# Reading the interface of a minibinder for dynein light chain roadblock

The target is dynein light chain roadblock from Eumetazoa, a small subunit of the dynein motor complex. Its site comprises the edge and face of a β-sheet and the flanking helices. An 80-residue minibinder pairs its strand 4 with that edge and lays its helix 2 across the face.

Target sequence: MSEVEETLKRIGSHKGVIGIIVVNQEGIPIRTTLDNSTTVQYAGLIHQLTAKARSTVRDIDPQNDLTFLRIRSKKHEIMVAPEKEYMLIVIQNPGIAERSS

Starting binder sequence: GIEVKVLPNIINIIIPMPNGTIIINFYFSEEGAIVTIDIPEADEEPEKDPYKDLERLEKSETFQDVMLEGRMLRHGKKKN

Predicted structure:
């Protein structure tokens, strides 16, 4: 059993997770739980956004680097873990209790 | 207008928009930087305290798995 496969299954089991996308350095999805159209849309947008966030982090503190990005809106919470060779993207519905807090 | 608060290891940016307030937080640590972008609905009050927001994020099971396991996508870089 692959450690990566086990981890992706565990993330997918969390309440509200609707999608998981793994993207390579070129921005190409190499693993997805979503349909092709949605996967390509998210991968492209998140790839560009992550590049901008990383650039901003490094401009502010050149000794630091982006390790996690979260985008939260009314409908979705997107969690991104950029690494040197891969980028993990998880799309999750926000918890009803979290929105009502 | 745009409000910027500089706190110890935190930059909190509040951007008023016609449809709601965007909150952007930069959290800097020795382990890396976390950036959050919150786009709440106009009829909801956003969490304004970046320390509470970070604490909630760090306790999230999804965050913990994503943060740690993203680094492991390289298939056993350390030993295998």

All structures and outcomes here are computed rather than measured, with each effect judged by comparing predicted interfaces. Each variant makes one or more swaps in the template, meaning the best binder so far, and is compared with it.

## 1. E61H+R71H

Problem: On binder helix 2, E61 only grazes target H14, and R71 only grazes target E83. In which direction, if any, does E61H+R71H move binding?

Solution: No change is predicted. Each histidine keeps the same faint contact, which suggests that neither original charge contributes much. The starting design remains the template.

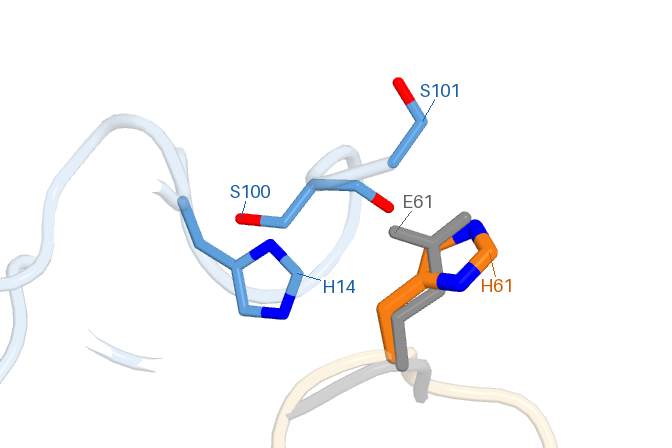
E61H near target H14, S100 and S101, with the old side chain gray, the new one orange and target residues blue. These views use one predicted model apiece and draw its polar contacts as dashes; a bond that most other predictions lack is treated as absent in the text.

## 2. T36V

Problem: Binder T36, on strand 4, rests against target R70. Is T36V harmful or helpful?

Solution: Neither, according to the prediction, so the template stands. Valine has a similar branched shape and also rests against target R70, so the threonine hydroxyl seems dispensable.

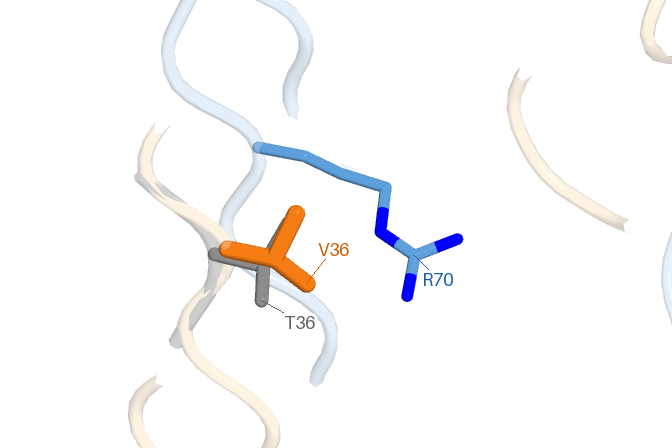
T36V beside target R70.

## 3. E69W

Problem: Binder E69, on helix 2, lies against target T7 and hydrogen-bonds to it. Will the target be bound less tightly after E69W?

Solution: No, it is predicted to be bound far more tightly, and this variant becomes the template. Tryptophan trades the T7 contact for target L8, A81, E83, Y86, M87 and L88. Its broad ring probably fills a mostly nonpolar hollow between helix and sheet that suits a carboxylate poorly. Elsewhere, binder D38 gains a salt bridge to target R72.

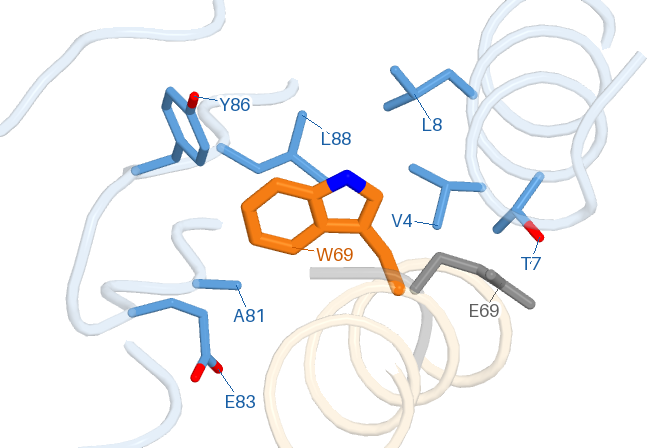
E69W among target V4, T7, L8, A81, E83, Y86 and L88.

## 4. W69K

Problem: Binder W69 reaches from helix 2 to target residues including L8, Y86 and L88. Does W69K compromise recognition of the target?

Solution: Yes, predicted recognition suffers, and the template keeps tryptophan. Lysine merely brushes target T7. Binder D65 also loses its salt bridge to target R10, and binder M72 loses target E3 and V4. A slender, charged chain apparently cannot replace the ring in this hollow.

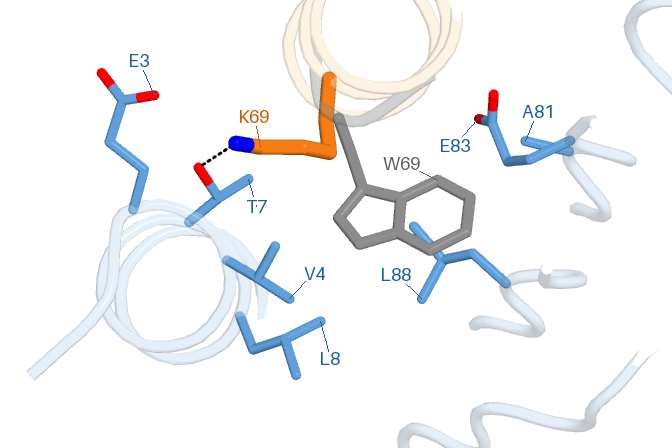
W69K with target E3, V4, T7, L8, A81, E83 and L88.

## 5. E61S

Problem: In the present template, binder E61 on helix 2 leans on target H14. Say whether E61S compromises binding.

Solution: No, modelled binding is intact, and the template is unchanged. The shorter serine hardly reaches target H14, so that contact appears to matter little.

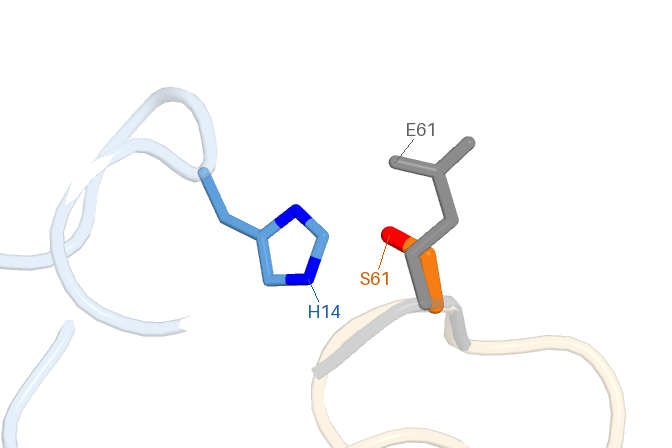
E61S beside target H14.

## 6. K77V

Problem: Binder K77, in the loop after helix 2, has no lasting contact with the target. Indicate the direction of any change in binding for K77V.

Solution: Predicted binding moves neither up nor down, and the swap is not kept. Valine only skims target E3, probably burying too little surface to matter.

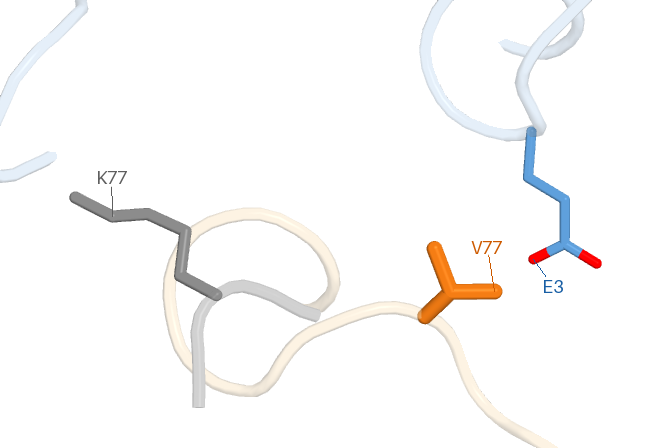
K77V near target E3, with the old binder laid onto the new pose.

## 7. L57F

Problem: Binder L57, on helix 1, sits against target F68. Is L57F harmful or helpful?

Solution: Harmful, the prediction says, so leucine stays. Phenylalanine touches target F68 and R70, but binder F63 loses target M79, and binder R56 comes near the like-charged target R72. The bulkier ring may unsettle the fit of its neighbours.

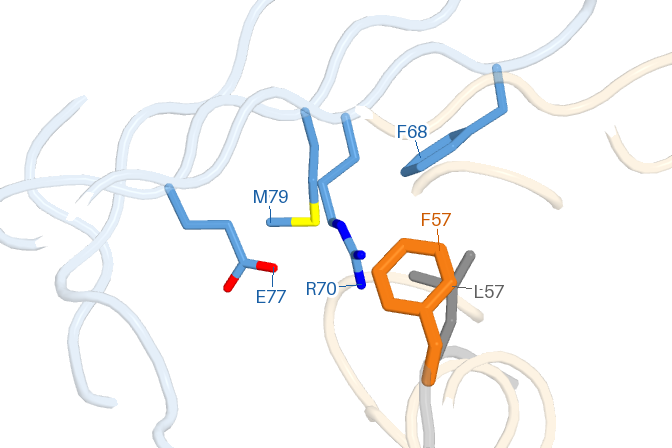
L57F among target F68, R70, E77 and M79.

## 8. K79F

Problem: Binder K79, in the C-terminal loop, has no regular partner on the target. Will the target be held less tightly after K79F?

Solution: No, the modelled hold is tighter, and this variant is the new template. Phenylalanine settles on target V4, L8, V22, I30 and Y86, while binder K77 gains a salt bridge to target E3. This greasy patch plausibly suits a nonpolar residue better than lysine, although the gain could owe as much to losing the charge as to the new contacts.

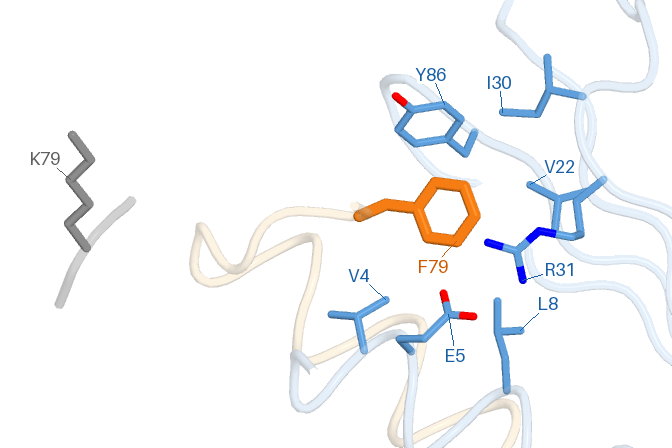
K79F with target V4, L8, V22, I30 and Y86, the old binder overlaid on the new pose.

## 9. L57P+W69F

Problem: Binder L57 on helix 1 meets target F68, and binder W69 on helix 2 meets target V4, L8, A81, E83, Y86 and L88. Does L57P+W69F compromise recognition?

Solution: Yes, computed recognition is weaker, and neither swap is kept. Proline loses target F68, while phenylalanine retains only target V4, L8 and L88. Proline may disturb helix 1, and the smaller ring may underfill the hollow, but this pair cannot apportion the blame.

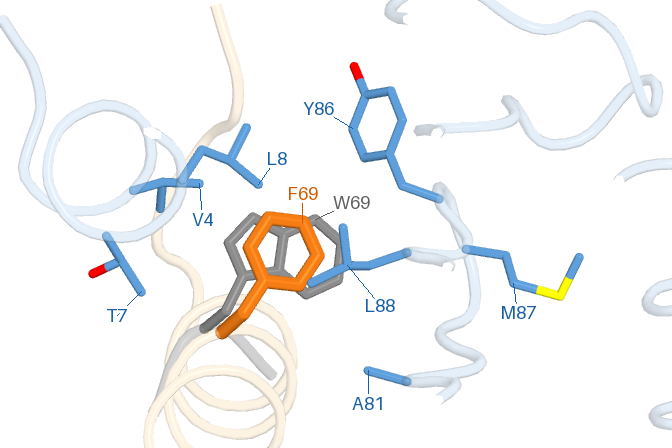
W69F among target V4, T7, L8, A81, Y86, M87 and L88.

## 10. L68K

Problem: Binder L68, on helix 2, makes glancing contact with target T7 and R10. Decide whether L68K compromises binding.

Solution: It does not: predicted binding holds steady, and the template stays. Lysine forms a salt bridge with target E3 but also approaches the positive target R10, so attraction and repulsion may cancel.

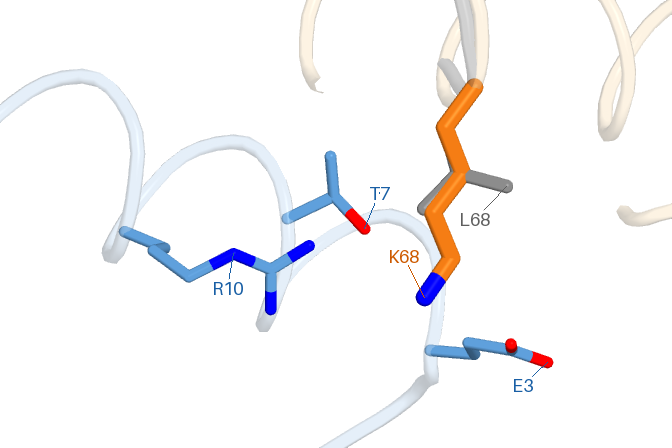
L68K near target E3, T7 and R10.

## 11. S29Y+F79V

Problem: Binder S29, on strand 3, makes a backbone hydrogen bond to target N64. Binder F79, in the terminal loop, covers target V4, L8, V22, I30 and Y86. Which way, if either, does S29Y+F79V shift binding?

Solution: No shift is predicted, so the template is retained. Tyrosine keeps the backbone bond, while valine finds no stable contact. The contacts do not explain why this costs so little. Unless tyrosine compensates, being rid of lysine at binder position 79 may matter more than having a ring there.

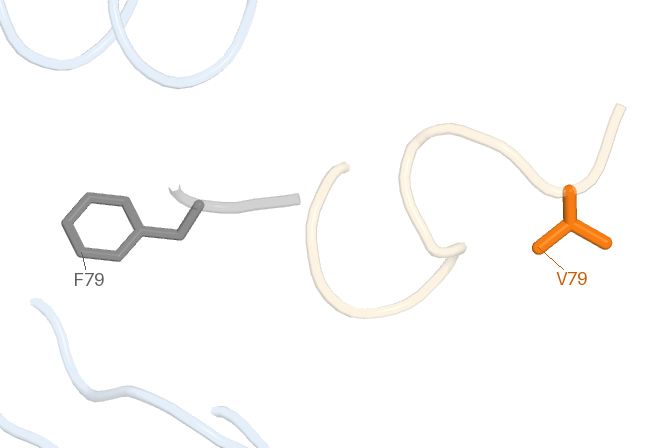
F79V, with the old binder laid onto the new pose and no target residue close enough to draw.

## 12. A33W

Problem: Binder A33, on strand 4, touches target V57, and its backbone bonds to target N64, D65, T67 and F68. Is A33W harmful or helpful?

Solution: Apparently neither, as modelled, and alanine stays. Tryptophan preserves the strand pairing, spreads onto target I60, D61, N64 and D65, and hydrogen-bonds to target D61. However, binder F28 loses target I60 and D61, and binder S29 loses its bond to target N64. The ring seems largely to take over its neighbours' contacts.

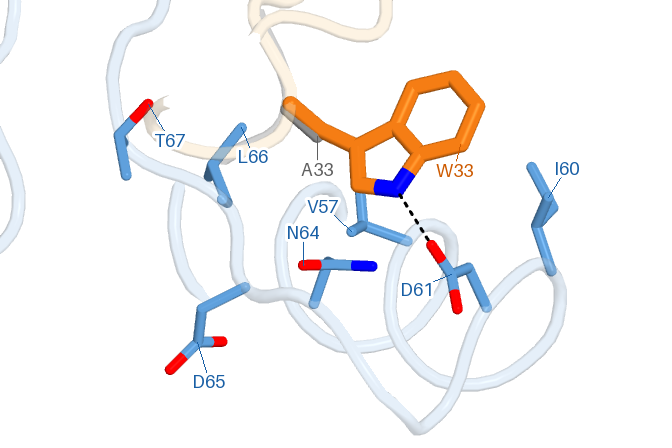
A33W among target V57, I60, D61, N64, D65, L66 and T67.

## 13. S29T

Problem: Binder S29, on strand 3, bonds to target N64 through its backbone. Will the target be bound less tightly after S29T?

Solution: No, about equally tightly in the prediction, and the template stands. Threonine makes only slight contact with target N64, suggesting that this hydrogen bond is expendable.

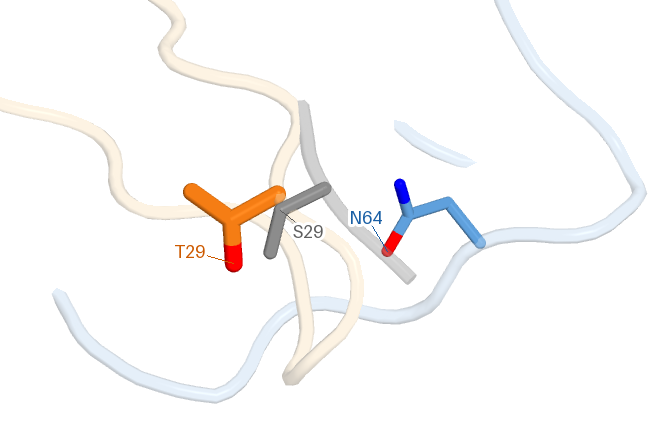
S29T beside target N64.

## 14. T36D+P40Y

Problem: On binder strand 4, T36 lies against target R70, while P40 has no consistent target contact. Does T36D+P40Y compromise recognition?

Solution: No, predicted recognition improves, and both swaps enter the template. Aspartate adds a salt bridge to target R70, and tyrosine lies against target R99. Binder I39 also gains target S73, and binder D43 and E44 engage target K74. Charge pairing, aromatic packing or a strand freed of proline could each contribute, and this variant cannot separate them.

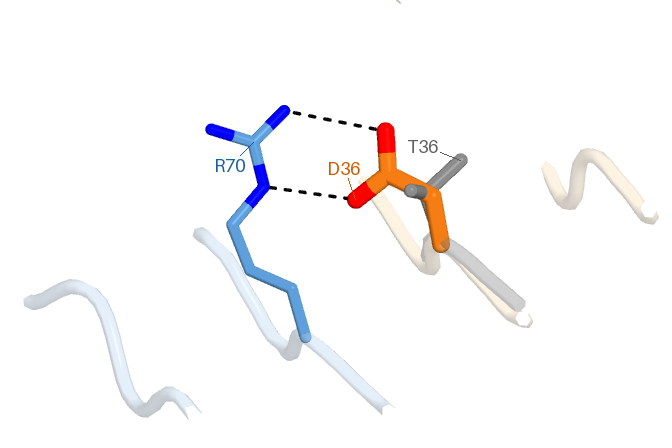
T36D beside target R70.

## 15. V35Y

Problem: Binder V35, on strand 4, nestles against target L66 and L69 and pairs its backbone with target F68 and R70. Say whether V35Y compromises binding.

Solution: No, binding is expected to stay much the same, and valine is kept. Tyrosine preserves the pairing and trades target L66 for A53 and T56, while a few contacts elsewhere lapse, including binder V66 with target V90. Gains and losses may balance.

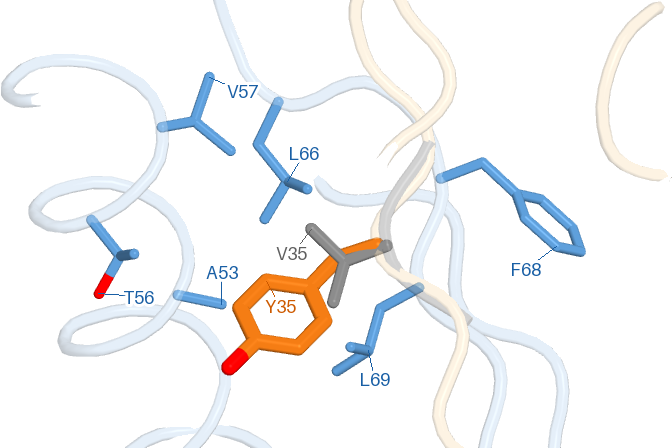
V35Y among target A53, T56, V57, L66, F68 and L69.

## 16. I37N+F79I

Problem: Binder I37, on strand 4, touches target I71 and pairs with the backbone of target R70 and R72. Binder F79, in the terminal loop, covers target V4, L8, V22, I30, R31 and Y86. Give the direction of any change in binding for I37N+F79I.

Solution: Computed binding stays about level, and the template is unchanged. Asparagine loses target I71 but keeps the pairing and adds a hydrogen bond to the backbone of target R70. Isoleucine reaches only target Y86. Again the ring's broad contact looks unnecessary, though the second swap could mask a cost.

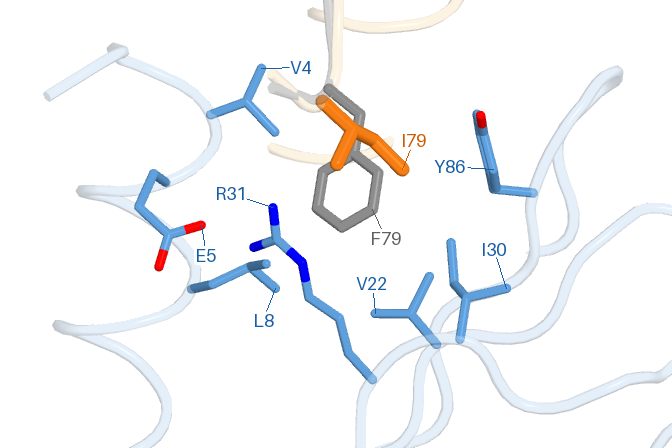
F79I with target V4, E5, L8, V22, I30, R31 and Y86.

## 17. N12Q+D36T

Problem: Binder N12, on strand 2, has no persistent target contact, while binder D36, on strand 4, forms a salt bridge with target R70. Is N12Q+D36T harmful or helpful?

Solution: Neither, by prediction, so the template remains. Glutamine finds no partner, and threonine touches target R70 without the salt bridge. This hints that P40Y supplies much of the gain in variant 14. However, binder D38 and D53 now form salt bridges with target R72, which may compensate.

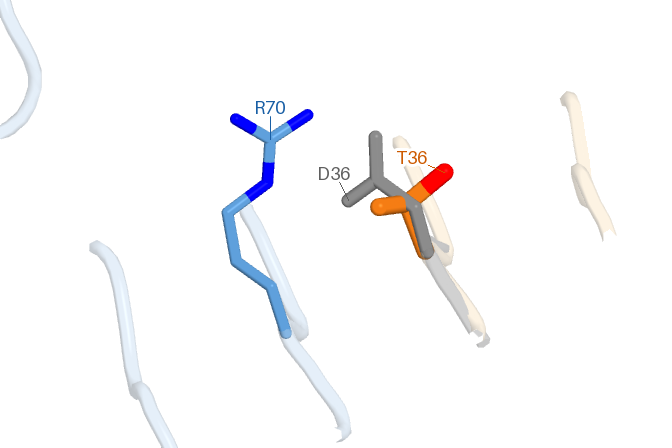
D36T beside target R70.

## What the target wants from a binder

The best design overall is variant 14, which carries T36D+P40Y+E69W+K79F. It is predicted to bind far better than the starting design, and its interface is modelled with confidence.

Final binder sequence: GIEVKVLPNIINIIIPMPNGTIIINFYFSEEGAIVDIDIYEADEEPEKDPYKDLERLEKSETFQDVMLWGRMLRHGKKFN

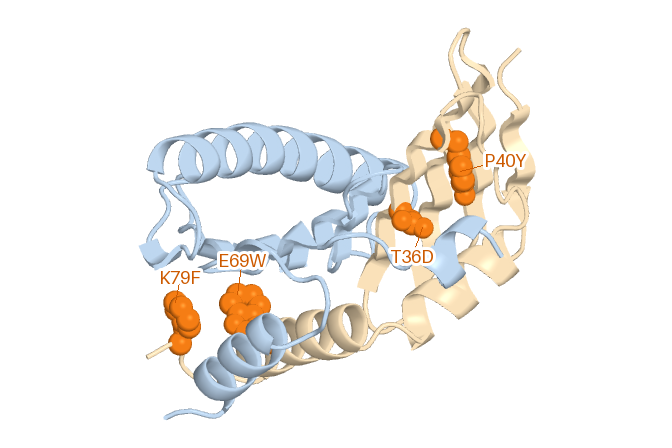
The final complex, with the target pale blue, the binder pale orange and side chains that differ from the start as orange spheres.

The predictions favor a binder strand whose positions 33, 35, 37 and 39 pair with the target backbone from D65 to R72. Side chains at binder positions 33, 35 and 37 can vary while that pairing survives. Binder D36 and Y40 are favored together, facing target R70 and R99, although threonine also serves at 36.

On the sheet face, the strongest predicted preference is for tryptophan at binder position 69, in the hollow lined by target L8, A81, Y86 and L88. Nonpolar binder residues L57, F63, V66 and M67 surround target F68, though of these only L57 is varied here. Binder position 79 favors phenylalanine over lysine, and smaller nonpolar residues do about as well within paired swaps.

The predictions argue against glutamate or lysine at binder position 69, phenylalanine at 57, and the combination L57P+W69F. They offer little reward for swaps at lightly touching positions such as binder 61, 68 and 71, or for bulk that merely displaces a neighbour's contacts.